Biochemist: What surface does this nanobody cover on its target, a bacterial bifunctional 4-hydroxy-2-oxoglutarate aldolase/2-dehydro-3-deoxy-phosphogluconate aldolase?

The target sequence: MSKADILHRLRAQKVIALIRADNADNLVGCARALQAGGLGAIELTMTTPGAIEMCAKVSKELPDVLLGLGTVLDAETCKRGLAAGAKFIVTPAVRPEVIKVCNEAGVPILSGALTPTEAWTAHECGADVIKIFPAEFFGPAYIKSLKAPFPKLEFLPTGGVTPETVGDFLKAGAFATAAGSALVAPAALKSGDWAAITARAKQFVEAAAKV

The starting nanobody: QVQLQESGGGLVMTGGSLRLSCAVSGRTLSTFDMAWFRQAPGKEREFVSGMLGSDGWTYSADSVKDRFTISRDKTKNTVYLQMNSLKPEDTAVYYCAAGLSGFDTDLSDPDEADYWGQGTQVTVSS

A model of the two together, with the target as the first chain:
């Protein structure tokens, strides 16, 4: 799958599920529940215990899920994630060494930023999408404001994304959005309440479709 | 000076209902993820039900999810726990907990709560 194909699928999904998983079986179950609700893109955080090994197992078991790796802070972790089958990489801040590894590998890099200068810096380093984190303090209007001087930059607001807000972020010009506990409640993930996760994913899909 | 004040506990018969309240002061309720925990004598404190500050999405422990409902009234800055079909095993001190809403906050983990109430006793008699 080409870099352009992955970026197209991420945009079409409109919502990326950001997950800190307890184990691989729970991540597989969660991914299937999200797919049943219409969501097939997942960012697995490096704060997840054994995240690289989990990424490798789940990428093999669920090759149709767009599984990316987030909270990637250095080039070595990035290389391990790519070797484990990560389809995209997310950083919480501008990390030029990580962006370079992704560019050389032909893999999408969604670089964290908050301010106009950080967004432009990430762009100049070769980021494909600019993850705006934390987005909840500024809301959808901030995305619209950033798009004015930077109409060709693609933004991924992260934080504060719910069924009530996802449409507003997309209308403001976001590439897509990322949602964490508002999409996958930790208690539901731990207990394996897949029906609850599927129902919540449907709420996000329906809200995103009304754009 | 965030404070959580529980009320509404008491003695109730098996099969009965009770509504607990948790008044939050010092900060707007929606800035918190909120949860109810309970602790029976000699047992660990356990998660009962939680609510996201962002949009009020709720989640509950399997043992109570068909019987207990968490809700809120933003105008009163108050969270509620409606407890129906009560059983003797529901006897416990019930605690209200608040955690500042973060990106991946897991308030089902008591270690992630920033504030606790003093608790209210619920006793379910046979």
């Amino acid at each position: 799958m080409s870099k352009a194909d992955i970026l197209h699928r991420l945009r079409a999904q409109k919502v990326i599920a950001l997950i800190r998983a307890d184990n691989a079986d729970n991540l597989v179950g969660c991914a299937r529940a999200l797919q049943a609700g219409g969501l097939g893109a997942i960012e697995l955080t490096m704060t997840t215990p054994g995240a690289i090994e989990m990424c490798a197992k789940v990428s093999k078991e669920l090759p149709d899920v767009l599984l990316g790796l987030g909270t990637v802070l250095d080039a070595e972790t990035c290389k391990r994630g790519l070797a484990a089958g990560a389809k995209f990489i997310v950083t919480p801040a501008v990390r030029p060494e990580v962006i370079k590894v992704c560019n050389e590998a032909g893999v999408p890099i969604l670089s964290g930023a908050l301010t106009p200068t950080e967004a432009w810096t990430a762009h100049e380093c070769g980021a494909d999408v600019i993850k705006i984190f934390p987005a909840e303090f500024f809301g959808p209007a901030y995305i619209k404001s950033l798009k004015a001087p930077f109409p060709k930059l693609e933004f991924l607001p992260t934080g504060g994304v719910t069924p009530e807000t996802v449409g507003d972020f997309l209308k403001a010009g976001a590439f897509a959005t990322a949602a964490g506990s508002a999409l996958v409640a930790p208690a539901a993930l731990k207990s394996g309440d897949w029906a609850a996760i599927t129902a919540r994913a449907k709420q996000f899909v329906e809200a995103a479709a009304k754009v | 000076q965030v404070q959580l004040q529980e009320s509404g506990g008491g003695l109730v018969m098996t099969g009965g209902s009770l509504r607990l309240s948790c008044a939050v002061s010092g900060r707007t309720l929606s800035t918190f993820d909120m949860a109810w925990f309970r602790q029976a004598p000699g047992k660990e404190r356990e998660f009962v039900s939680g609510m996201l500050g962002s949009d009020g999405w709720t989640y509950s422990a399997d043992s109570v999810k068909d019987r207990f409902t968490i809700s809120r009234d933003k105008t009163k800055n108050t969270v509620y726990l409606q407890m129906n079909s009560l059983k003797p095993e529901d006897t416990a001190v019930y605690y209200c907990a608040a955690g500042l809403s973060g990106f991946d906050t897991d308030l089902s983990d008591p270690d992630e709560a920033d504030y606790w109430g003093q608790g209210t006793q619920v006793t379910v008699s046979s």

Structural biologist: It covers several loops, nearby strand residues and a helical patch where alanines lie among charged side chains. Every structure and binding effect here is a plausible computed estimate, not a measurement. Numbering runs sequentially along each chain, without an antibody scheme.

Biochemist: Could Y59F+S108P cost the binder some of its grip?

Structural biologist: Yes, the predicted grip loosens greatly. In the parent sequence, our best design so far, CDR2's Tyr59 rests on target Ala185 and Ala187, while CDR3's Ser108 grazes target Ala187 and Lys190. The mutant cannot be placed reliably, and either the lost hydroxyls or proline's backbone constraint could be responsible.

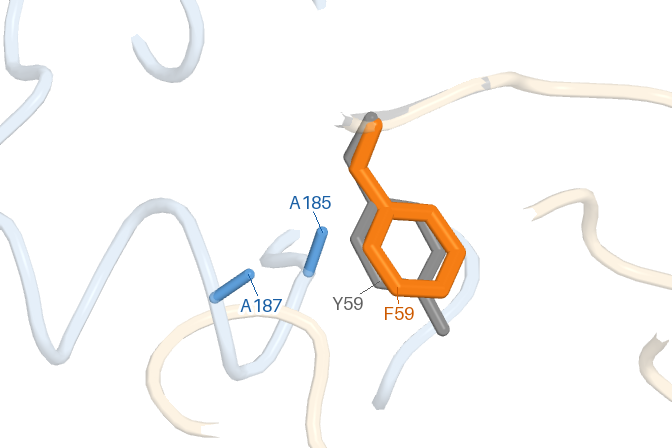
Y59F is overlaid on the parent pose near target Ala185 and Ala187, with the old side chain gray, the new one orange and target residues blue. The close-ups each come from a single predicted structure, whose polar contacts are dashed; a bond that most other predictions lack is treated as absent in the text.

Biochemist: What does D106Y do to complex formation?

Structural biologist: Complex formation is predicted to be disfavoured. Asp106 in CDR3 lies against target Pro186 and forms a salt bridge with Lys190. The mutant's pose is uncertain, but a neutral ring cannot supply that charge pairing.

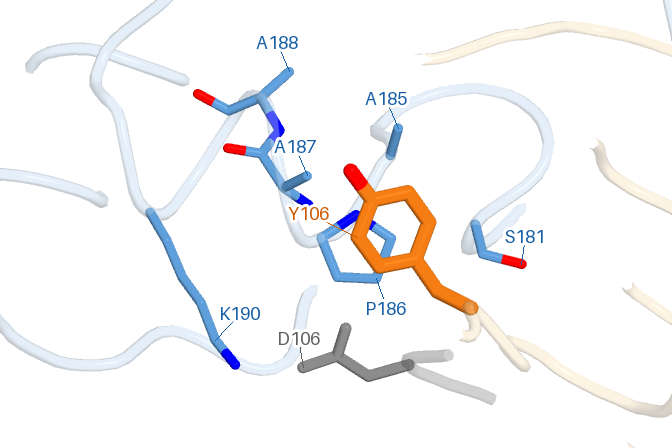
D106Y is overlaid on the parent pose beside target Pro186 and Lys190.

Biochemist: Does binding survive W57E intact?

Structural biologist: No, it is expected to weaken sharply. Trp57 in CDR2 lies against target Arg200. Glutamate might seem a natural partner for arginine, yet no dependable pose emerges, suggesting that the broad ring matters more.

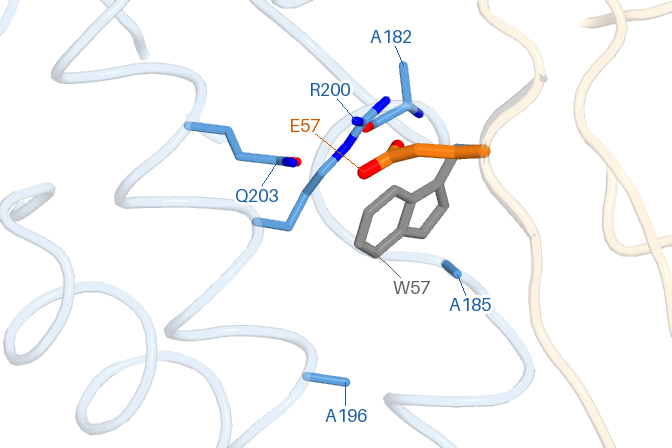
W57E is overlaid on the parent pose near target Ala185 and Arg200.

Biochemist: How should L52Y+D106E compare with the parent sequence?

Structural biologist: Binding is likely much impaired. CDR2's Leu52 meets target Ala182, where tyrosine may be too bulky. Glutamate keeps Asp106's charge but may reach target Lys190 awkwardly. The mutant has no clear placement, and neither replacement can be singled out.

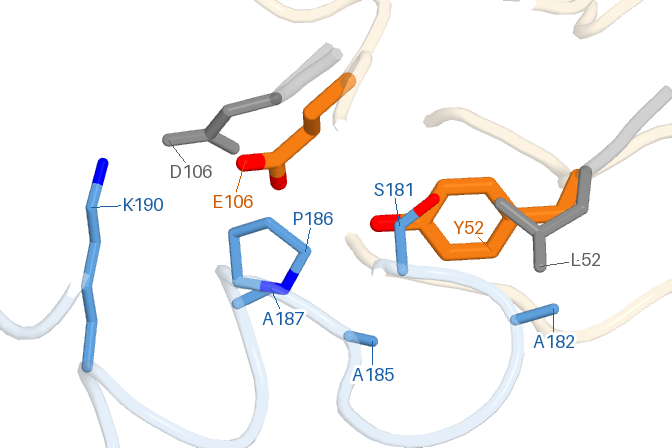
L52Y+D106E is shown with target Ala182, Pro186 and Lys190.

Biochemist: Could D55T loosen the grip?

Structural biologist: Yes, the modelled grip loosens. Asp55 in CDR2 touches target Glu164 and forms a salt bridge with Arg200. Threonine lacks the charge, which may explain why the mutant finds no settled pose.

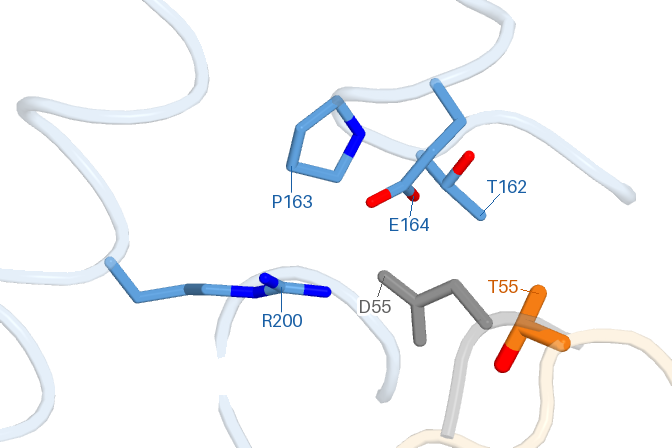
D55T is shown with target Glu164 and Arg200.

Biochemist: What is the prediction for complex formation with D55S+G102S?

Structural biologist: It is predicted to be strongly disfavoured. Serine cannot keep Asp55's salt bridge, and CDR3's Gly102, which skims target Ser181, gains a side chain that could restrict the loop. With no trustworthy pose, their contributions remain unresolved.

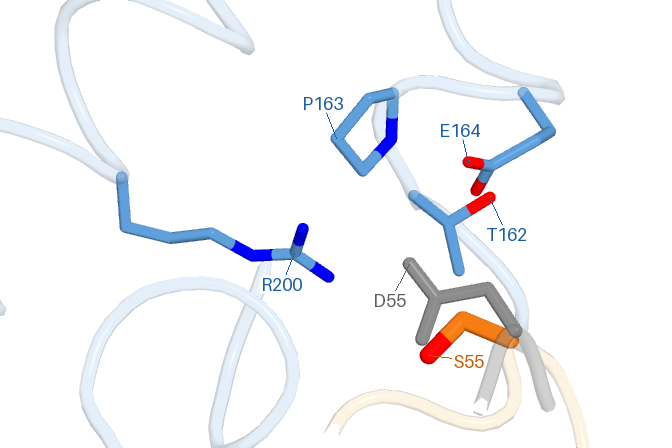
D55S is shown with target Thr162, Glu164 and Arg200.

Biochemist: Does binding come through D55G intact?

Structural biologist: No, computed binding weakens. The placement is again doubtful, and glycine offers target Arg200 no side chain. Together with threonine, this points to a need for the carboxylate.

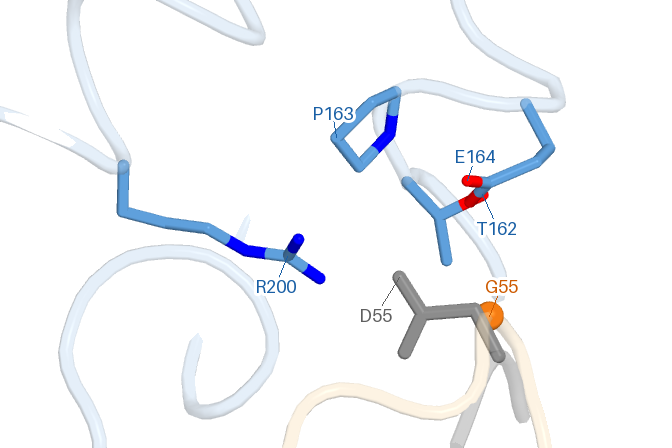
D55G is shown beside target Glu164 and Arg200.

Biochemist: What do you expect from D104L relative to the parent sequence?

Structural biologist: Binding is likely improved, and this mutant becomes the parent sequence. Asp104 in CDR3 only brushes target Arg20 and Ser181. Leucine settles against target Leu18 and Gly180, with a backbone hydrogen bond to Arg20, so nonpolar packing may help here. Binder Tyr59 also gains a hydrogen bond to target Asp193, and binder Phe103 a backbone-to-backbone one with target Ser181.

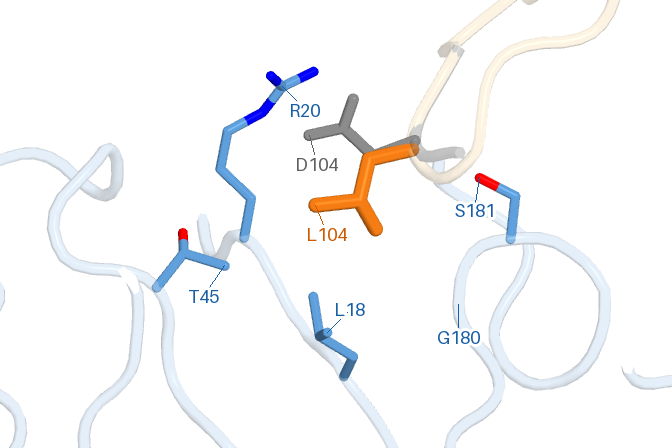
D104L is shown with target Leu18, Arg20 and Gly180.

Biochemist: Could D55K cost some grip?

Structural biologist: Yes, the predicted loss is large. Binder Asp55 now touches target Thr162 and sits near the like-charged Glu164 while pairing with Arg200. Lysine could suit Glu164, but no reliable pose appears. Facing Arg200 with a positive charge presumably outweighs that benefit.

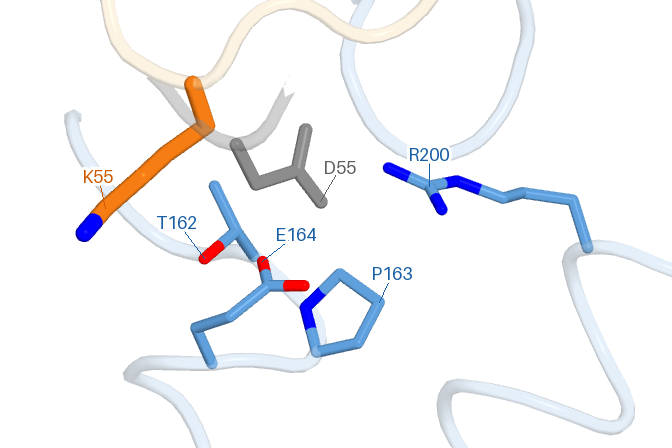
D55K is shown among target Thr162, Glu164 and Arg200.

Biochemist: How does W57L affect complex formation?

Structural biologist: It is predicted to be heavily disfavoured. Binder Trp57 spans target Ala185 and Arg200 in this parent sequence. The leucine mutant has no convincing placement, suggesting that hydrophobicity alone is insufficient.

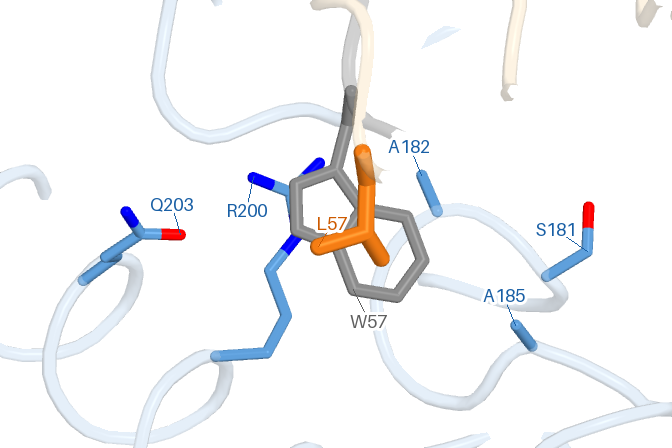
W57L is shown with target Ala185 and Arg200.

Biochemist: Does binding withstand W57D+S108W?

Structural biologist: No, it is expected to weaken severely. The ring against target Arg200 disappears, while binder Ser108, resting on target Ala187, becomes far bulkier. The pose is unresolved, and either replacement could do harm.

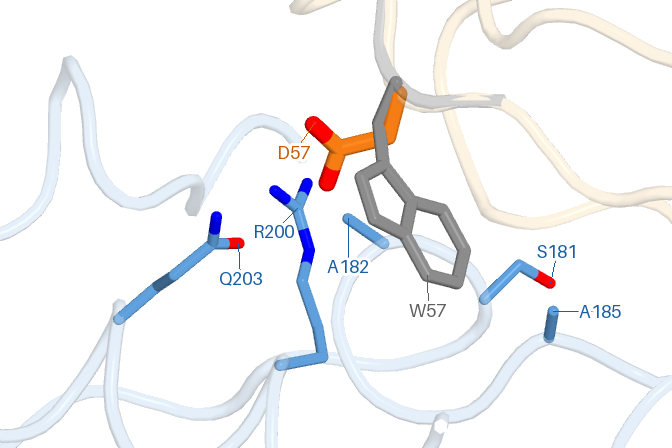
W57D is overlaid on the parent pose near target Ala185 and Arg200.

Biochemist: Where should W57F stand against the parent sequence?

Structural biologist: Binding is likely impaired, though less than with leucine. Phenylalanine keeps the contact with target Arg200 but loses Ala185. Binder Asp55 also leaves target Thr162, and binder Tyr59 loses target Ala188 and a hydrogen bond to Ser191. A smaller aromatic ring apparently does only part of tryptophan's job.

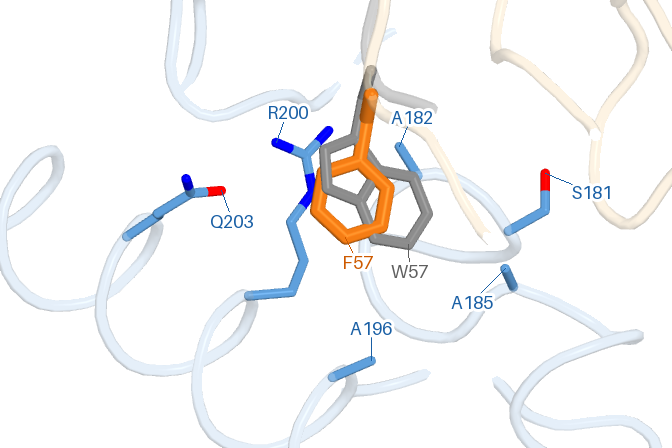
W57F is shown with target Ala182, Ala185 and Arg200.

Biochemist: Could L107F weaken the binder's hold?

Structural biologist: No, the predicted hold tightens greatly, making this the parent sequence. Leu107 in CDR3 has no lasting target contact, and phenylalanine only grazes target Ala187. Meanwhile, binder Phe47 loses its contact with Ala187, and binder Glu112 its salt bridge to target Arg20. These contacts do not explain the gain.

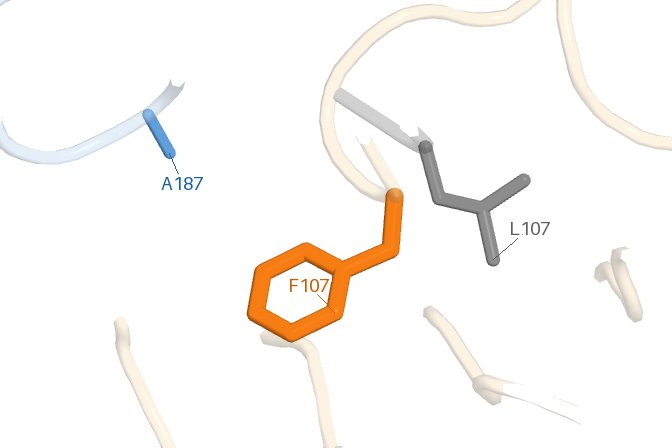
L107F is shown near target Ala187.

Biochemist: What does S54Y mean for complex formation?

Structural biologist: It is predicted to be disfavoured. Ser54 in CDR2 lightly touches target Thr162 and Glu164, whereas tyrosine packs against Thr162. That closer contact leaves the setback unexplained.

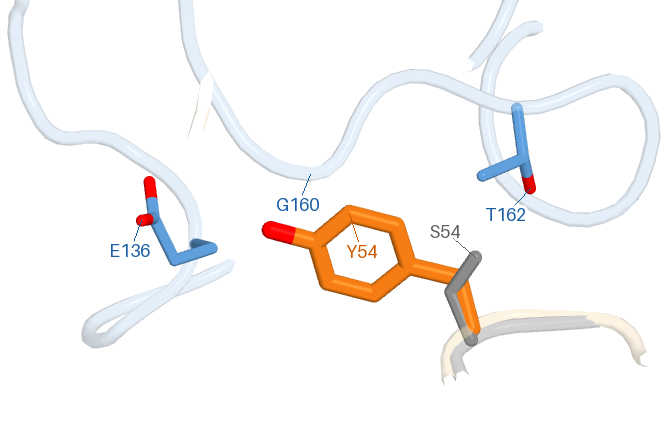
S54Y is shown with target Glu136, Gly160 and Thr162.

Biochemist: Does binding survive L100P intact?

Structural biologist: Yes, predicted binding is about the same, and the parent sequence stays. Neither residue at this CDR3 position steadily touches the target. Binder Tyr59 loses target Ala196 and binder Leu104 loses target Gly180, apparently at little cost.

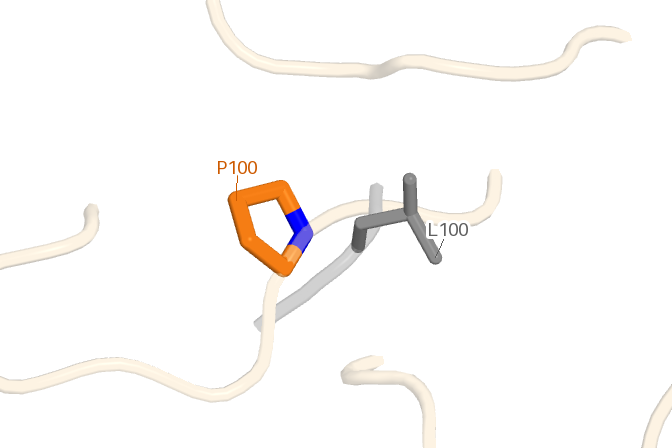
L100P is shown with no target residue close enough to draw.

Biochemist: What is the expected outcome of T105I?

Structural biologist: Binding is likely comparable, so threonine stays. Thr105 in CDR3 has a backbone hydrogen bond to target Ser181, while isoleucine merely skims Ser181 and Pro186. Binder Phe103 also loses target Thr158. The contacts do not show why these losses are tolerated.

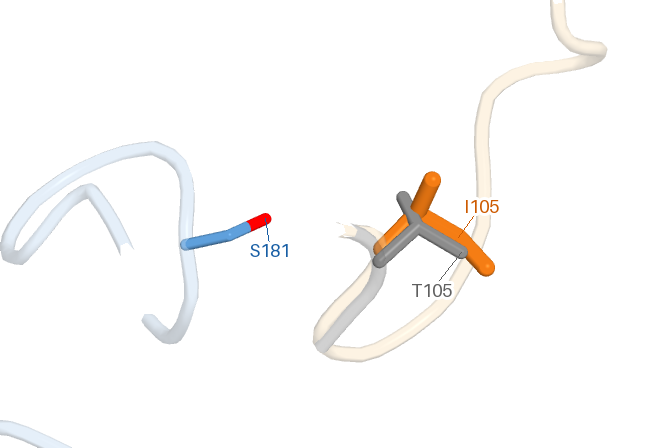
T105I is shown beside target Ser181.

Biochemist: Could the reversal L104D cost some grip?

Structural biologist: No, the modelled grip stays much as before, and the parent sequence keeps leucine. Aspartate gives up target Leu18 and Gly180 and just brushes Ser181. Leucine's earlier advantage may therefore depend on the surrounding loop, which now carries Phe107.

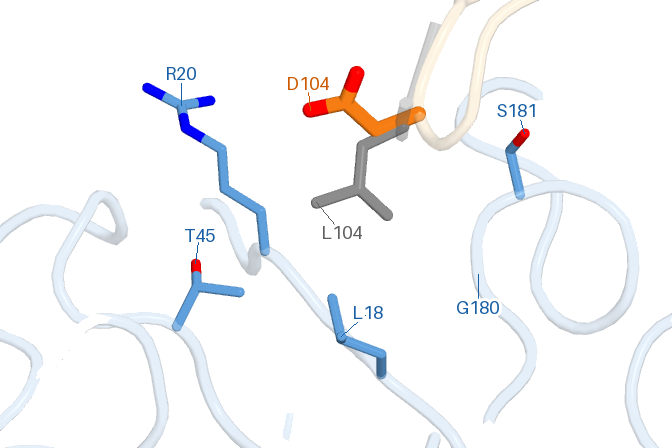
L104D is shown with target Leu18, Gly180 and Ser181.

Biochemist: What do you predict for complex formation with F103L+F107Y?

Structural biologist: It is predicted to be favoured, and both replacements are kept. Like phenylalanine, CDR3's Leu103 nestles against target Leu18, Phe133 and Thr158, and it adds backbone hydrogen bonding with Ser181. Binder Tyr107 loses the faint contact with target Ala187. Elsewhere, binder Trp57 gains target Ala182, and binder Ser108 hydrogen-bonds to target Lys190. The loop may seat better, but neither replacement can take the credit alone.

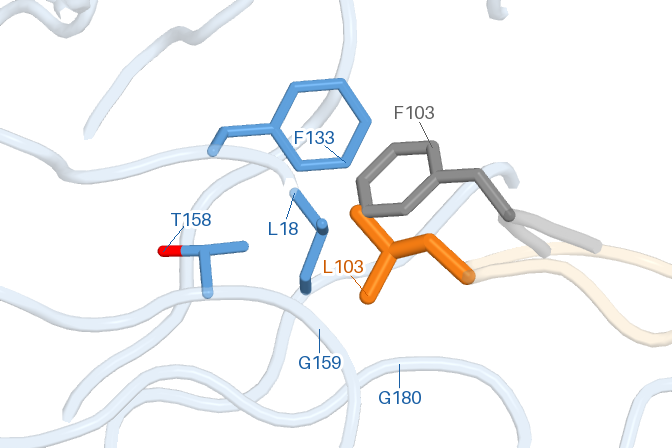
F103L is shown with target Leu18, Phe133 and Thr158.

Biochemist: Which design comes out best overall?

Structural biologist: That last mutant, which differs from the start by F103L+D104L+L107Y. It is predicted to bind far better, with a confidently modelled interface.

Its sequence: QVQLQESGGGLVMTGGSLRLSCAVSGRTLSTFDMAWFRQAPGKEREFVSGMLGSDGWTYSADSVKDRFTISRDKTKNTVYLQMNSLKPEDTAVYYCAAGLSGLLTDYSDPDEADYWGQGTQVTVSS

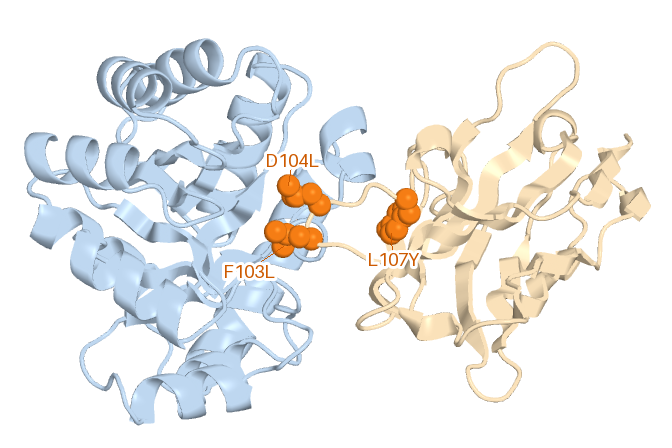
The final complex shows the target in pale blue and the binder in pale orange, with side chains that differ from the start as orange spheres.

Biochemist: What does this target want from a binder?

Structural biologist: The predictions favour complementary charges: binder Asp55 against target Arg200, binder Asp106 against target Lys190, and framework Lys65, never varied, against target Asp193. They also favour the binder's broad Trp57 ring over target Ala182, Ala185 and Arg200. Binder Phe47, Leu52 and Tyr59 cover target alanines, with the tyrosine also hydrogen-bonding to target Ser191 and Asp193.

In CDR3, they favour a nonpolar residue at 103 against target Leu18 and Phe133, with backbone hydrogen bonds to Ser181. An aromatic residue at 107 is preferred despite little direct contact, while leucine's benefit at 104 depends on context. They argue against removing the negative charge at binder positions 55 or 106, shrinking Trp57, or putting tyrosine at 54. Proline or tryptophan at 108 also deserves caution, although each appears only alongside another replacement.